Designing a nanobody against a DUF6477 family protein

A largely helical surface that mixes hydrophobic and charged side chains poses a chemical problem: a binder must cover the nonpolar patches without stranding charges away from water. The target here, a DUF6477 family protein from Pseudooceanicola, presents such a surface to a nanobody. All structures and effects on binding described below come from computation, and none from experiment.

Target sequence: MEDLTTRLSRLHRPRLLVDAAREGQALYDRNRDLSMLLGRVPGHGAAVMQLFDMEAAQETARRGRRGYRVRRHVAILTALVAEHSALRSAHDRHDLGHDLKVVP

Starting nanobody: QVQLVESGGGLVQAGGSLRLSCAASGIIDSILLTAWYRQDPGKQRALVARIIVIGSTRYDDSVKGRFTISRDNAKNTVHLQMNSLKPEDTAVYYCNAADLDTSKYYWGQGTQVTVSS

Numbering runs sequentially along each chain and follows no antibody scheme. Mutations are always in the binder, and each variant is compared with the parent sequence, the best design up to that point.

Variant 1. G55S adds a side chain in CDR2, where the glycine only grazes the target's L27. Provided G55S is present, the binder's hold on the target is predicted to loosen. No reliable bound arrangement emerges, so there are no new contacts to examine. Glycine allows backbone angles that other residues resist, and this loop may need that freedom. The parent is retained.

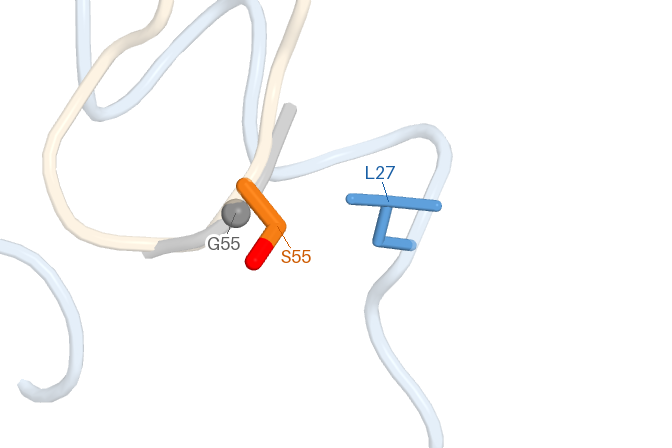
Position 55 in G55S is shown with the target's L27, with the old side chain gray, the new one orange and target residues blue, as in all the close-ups. Here and below, any dashes link polar atoms that lie close in one sampled model; the text counts only contacts that most of the models share.

Variant 2. D29N removes a charge from CDR1, where D29 forms a backbone-to-backbone hydrogen bond with the target's V70. The variant's predicted binding parallels that of the parent, which is kept. N29 loses the hydrogen bond and merely brushes the target's Y68 and V70. Neither the charge nor that bond seems essential.

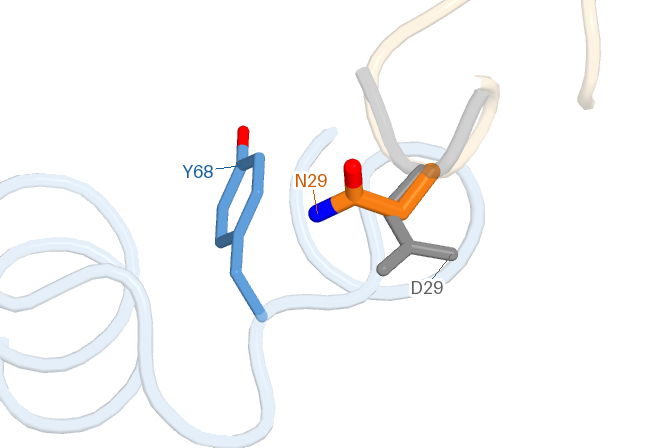
The D29N mutation is shown with the target's Y68.

Variant 3. I52F and V53S alter neighboring CDR2 residues. I52 rests against the target's A20 and E23, while V53 lies against its R71 and V74 and hydrogen-bonds to R71 through the backbone. Versus the parent, this variant is predicted to be the weaker binder, and it is discarded. Its placement on the target is uncertain. The phenylalanine may be too bulky, or the serine may give up useful nonpolar surface, but the two effects cannot be separated.

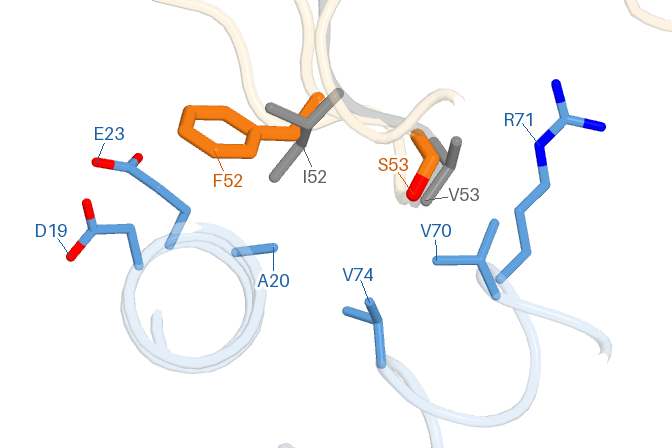
I52F and V53S are shown with target residues including A20, E23, R71 and V74.

Variant 4. R50S shortens a CDR2 residue that forms a salt bridge with the target's E23. The variant is expected to keep roughly the affinity of the parent, and is not adopted. S50 makes no lasting contact. The binder's R58 now leans on E23, and its S56 shifts a hydrogen bond to that glutamate's backbone. The binder's I54 also gains the target's A75, while its L32 loses A20. These adjustments may offset the missing salt bridge.

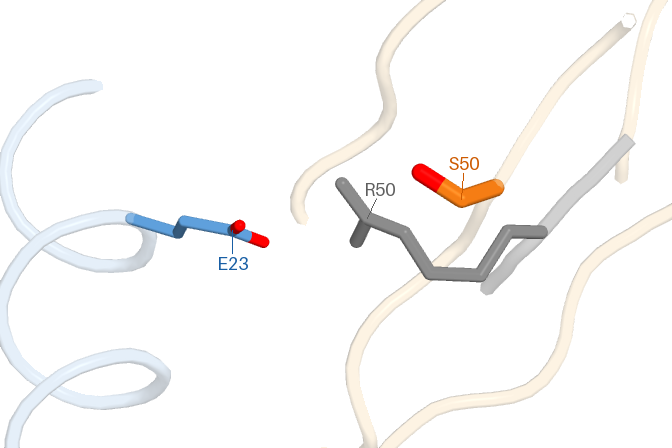
The R50S mutation is shown with the target's E23.

Variant 5. V53Y and L100V change two loops at once. V53 in CDR2 meets the target's R71 and V74, and L100 in CDR3 nestles against its P14, L17 and Y68. In the prediction, the pair renders the binder less potent at binding the target, so the parent stands. The complex cannot be modelled with confidence. Tyrosine could crowd the helix, and valine could fall short of the patch that leucine reaches. Either or both may be responsible.

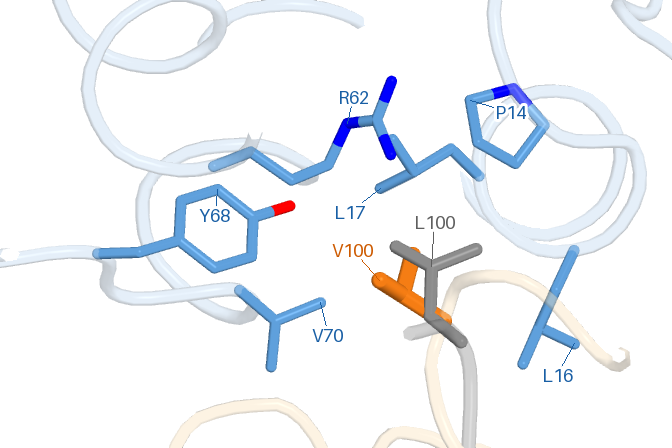
L100V is shown with target residues including P14, L17 and Y68.

Variant 6. S30L and S56A replace two serines. S30 in CDR1 lightly touches the target's Y68 and V70, and S56 in CDR2 hydrogen-bonds to its E23. Following these mutations, the binder is predicted to bind more tightly, and the variant becomes the parent. L30 settles against Y68, while A56 trades the hydrogen bond for contact with the target's L27. The binder's I54 leaves the target's G24 and gains R71, A75 and T78. More nonpolar burial is a plausible cause, though neither mutation can be credited alone.

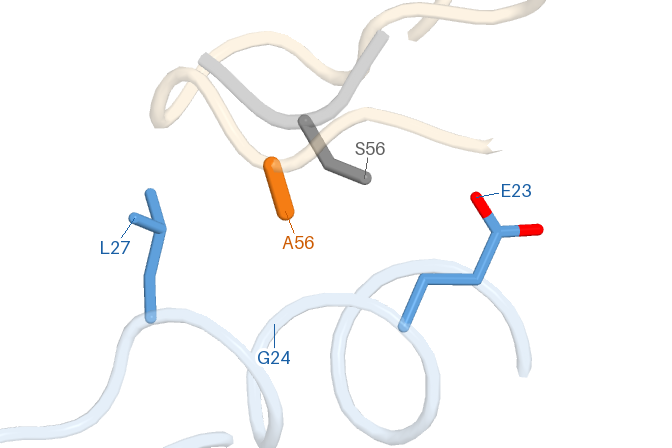
S56A is shown with the target's E23, G24 and L27.

Variant 7. I52K puts a positive charge in CDR2, where the isoleucine contacts the target's A20 and E23. Provided I52K is present, the binder's hold is expected to loosen greatly, and the mutation is dropped. The model yields no trustworthy complex. Although lysine could in principle pair with E23, a long, charged side chain probably fits poorly in the close space beside A20.

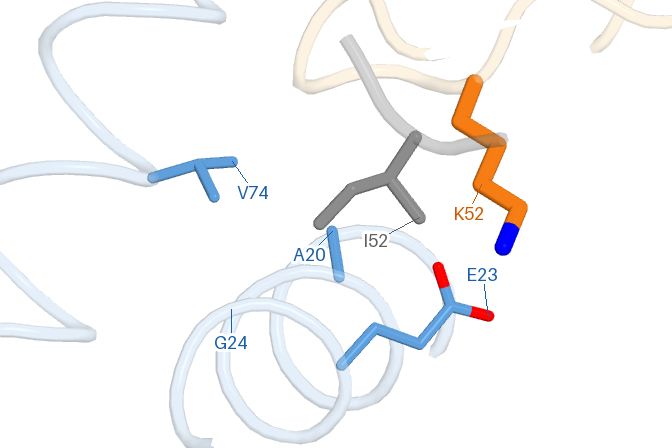
The I52K mutation is shown with the target's A20, E23, G24 and V74.

Variant 8. L30W enlarges the CDR1 residue that lies against the target's Y68. The variant's predicted binding far outperforms that of the parent, and it becomes the new parent. W30 keeps Y68 and also reaches the target's R62 and R65. The broad indole ring probably covers surface that leucine cannot, and such rings pair well with both tyrosine and the flat, charged ends of arginines.

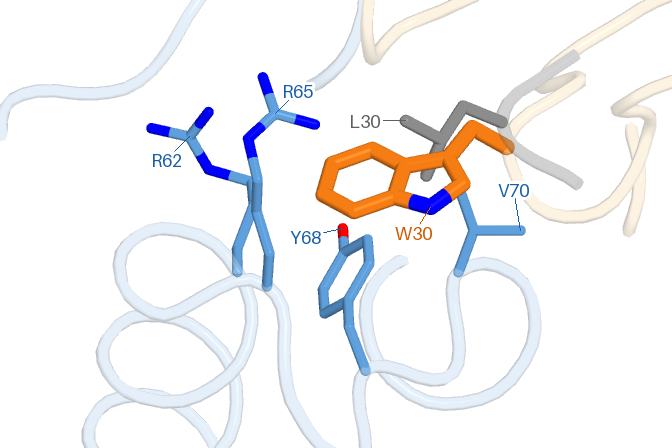
The L30W mutation is shown with the target's R62, R65, Y68 and V70.

Variant 9. W30Y and L32F both fall in CDR1. W30 contacts the target's R62, R65 and Y68, and L32 now contacts its L16, L17 and V70. Versus the parent, this variant is predicted to be by far the weaker binder, and it is set aside. Y30 keeps the tryptophan's partners and adds a hydrogen bond to the R62 backbone, but F32 abandons the leucine's partners for the target's R71. The binder's I54 loses R71, V74 and A75 and returns to G24, while its V53 gains A20 and its framework N73 meets R71. This rearrangement suggests that phenylalanine does not fit the hydrophobic patch, although tyrosine may share the blame.

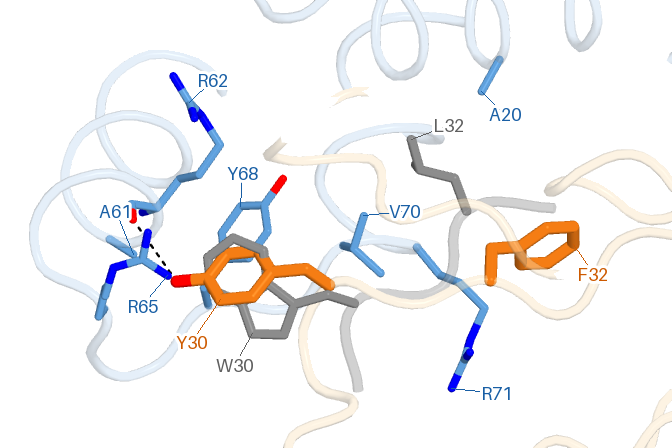
W30Y and L32F are shown with target residues including A20, R62, R65, Y68 and R71.

Variant 10. L32I exchanges the CDR1 leucine, which lies against the target's L16, L17 and V70, for its isomer. The variant is predicted to gain affinity and is carried forward as the parent. I32 keeps those partners and adds the target's A20 and V74. Since the size is unchanged, shape is the likely reason: branching nearer the backbone appears to suit the surface between the two target helices.

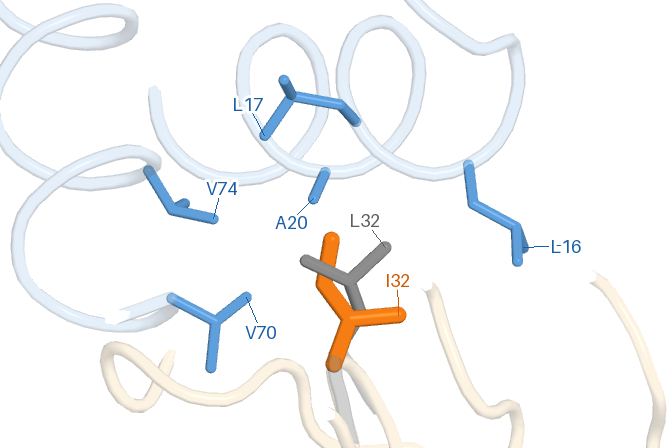
The L32I mutation is shown with the target's L16, L17, A20, V70 and V74.

Variant 11. I31V trims a CDR1 residue that only skims the target's V70. The mutation leaves the binder about equally potent in predicted binding, and the parent is unchanged. V31 makes the same marginal contact, so the deleted carbon probably contributes little to the interface.

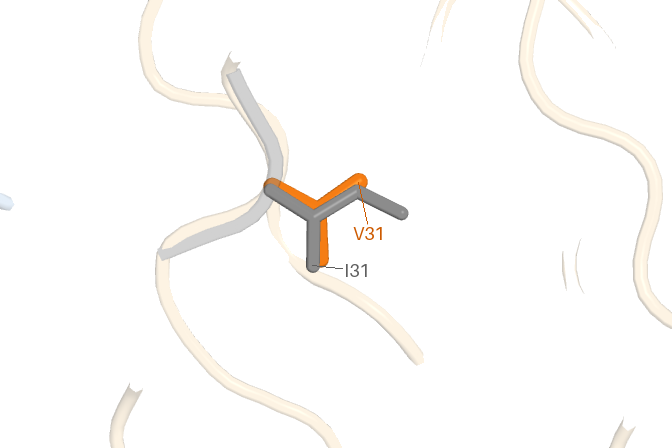
The I31V mutation is shown, with no target residue near enough to be drawn.

Variant 12. W30Y is now paired with I52L. W30 in CDR1 covers the target's R62, R65 and Y68, and I52 in CDR2 meets its A20 and E23. Following these mutations, the binder is expected to bind less tightly, and neither is kept. Y30 again hydrogen-bonds to the R62 backbone but loses R65, while L52 retains the isoleucine's partners. The binder's I54 loses the target's R71 and T78, and its A98 loses L16. A smaller ring or altered branching may disturb the fit, but neither is tested alone.

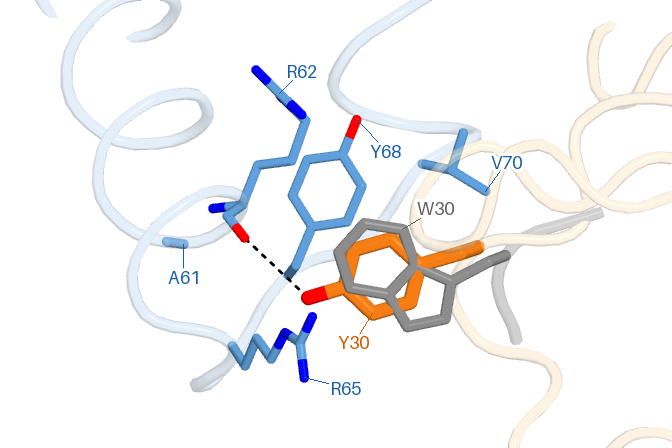
W30Y is shown with target residues including R62, R65 and Y68.

Variant 13. I31Q places a polar side chain in CDR1, where the isoleucine makes only glancing contact with the target's V70. Provided I31Q is present, the modelled hold on the target loosens, so the parent remains. Q31 grazes V70 just as before, and the contacts do not explain the loss. Since valine is tolerated, a branched hydrophobic residue here may help support the loop itself.

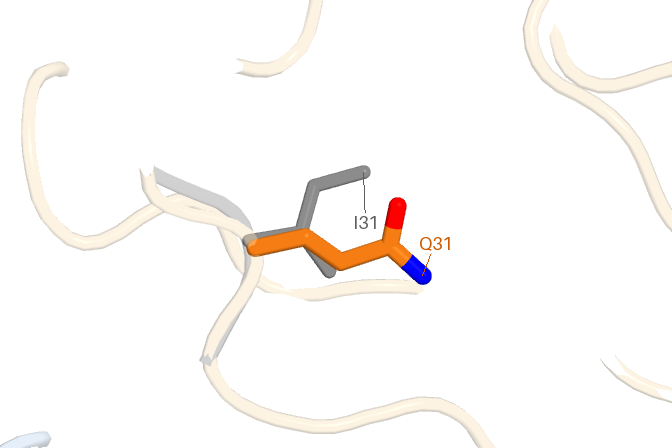
The I31Q mutation is shown, with no target residue within drawing range.

Variant 14. R50H and D101Y replace two charged residues. R50 in CDR2 forms a salt bridge with the target's E23, and D101 in CDR3 forms one with its R65. The variant's computed binding parallels that of the parent, which stays. H50 scarcely reaches E23, but the binder's R58 takes over the salt bridge. Y101 lies against R65 and hydrogen-bonds to it through the backbone, and the binder's L100 gains the target's L16. The replacement contacts plausibly balance those lost.

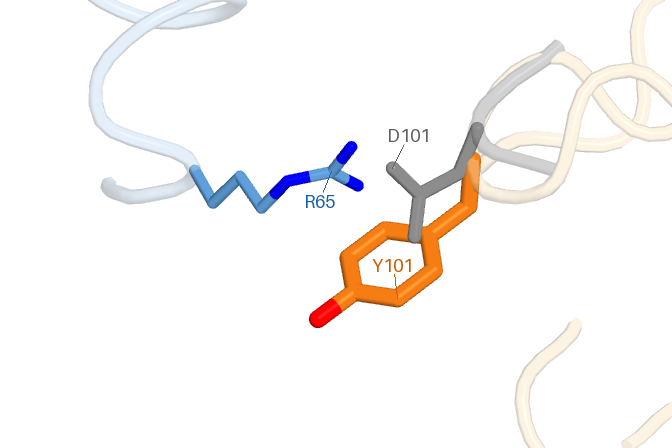
D101Y is shown with the target's R65.

Variant 15. R58Q neutralizes a CDR2 arginine that rests against the target's E23. Versus the parent, this variant is predicted to be about as good a binder, and it is not taken forward. Q58 makes only faint contact with E23. With R50 still available to pair with that glutamate, a second arginine seems dispensable.

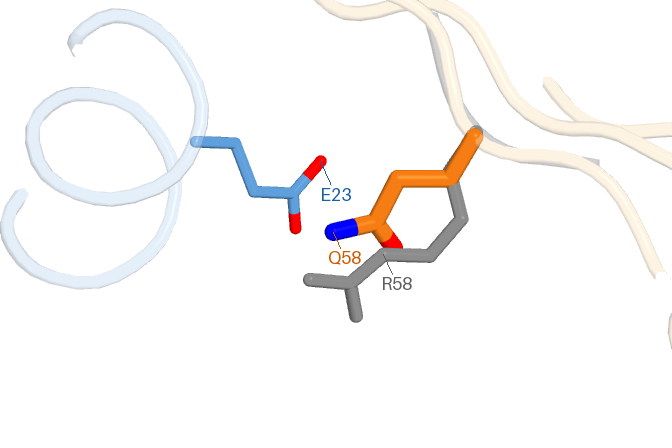
The R58Q mutation is shown with the target's E23.

Variant 16. I52T introduces a hydroxyl group where the CDR2 isoleucine contacts the target's A20 and E23. The variant is expected to keep about the affinity of the parent, which is retained. T52 holds both contacts, while the binder's A56 gains E23 and its I54 loses the target's T78. Threonine branches at the same carbon as isoleucine, so compact shape may matter more here than strict hydrophobicity.

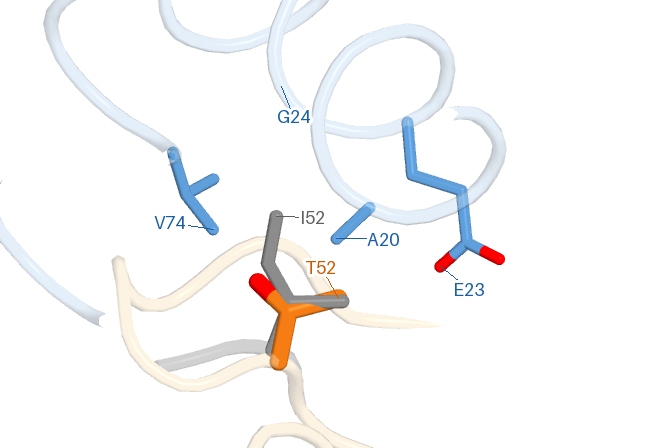
The I52T mutation is shown with the target's A20, E23, G24 and V74.

The best design is variant 10, which differs from the start by S30W, L32I and S56A. It is predicted to bind far better than the starting nanobody, and its interface is modelled with confidence.

Final nanobody: QVQLVESGGGLVQAGGSLRLSCAASGIIDWIILTAWYRQDPGKQRALVARIIVIGATRYDDSVKGRFTISRDNAKNTVHLQMNSLKPEDTAVYYCNAADLDTSKYYWGQGTQVTVSS

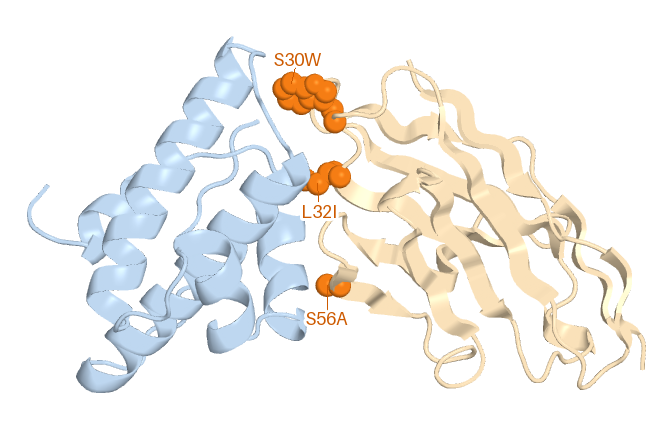
The whole final complex is shown with the target pale blue, the binder pale orange and the side chains that differ from the start as orange spheres.

Against this target, the predictions favor close-fitting nonpolar contact. In CDR1, they favor tryptophan at position 30, spanning the target's R62, R65 and Y68, and isoleucine at 32, filling the patch formed by its L16, L17, A20, V70 and V74. In CDR2, they favor a compact, beta-branched residue at 52, against the target's A20 and E23. The binder's V53 and I54 cover the target helix from V70 to T78, its A56 meets L27, and in CDR3 its L100 covers P14, L17 and Y68. The salt bridges made by the binder's R50 and D101 appear replaceable when other contacts compensate.

The predictions argue against lysine at binder position 52, glutamine at 31 and serine in place of G55. Aromatic residues at 32, 52 or 53, tyrosine at 30, leucine at 52, serine at 53 and valine at 100 also warrant caution, although each appears only alongside another mutation.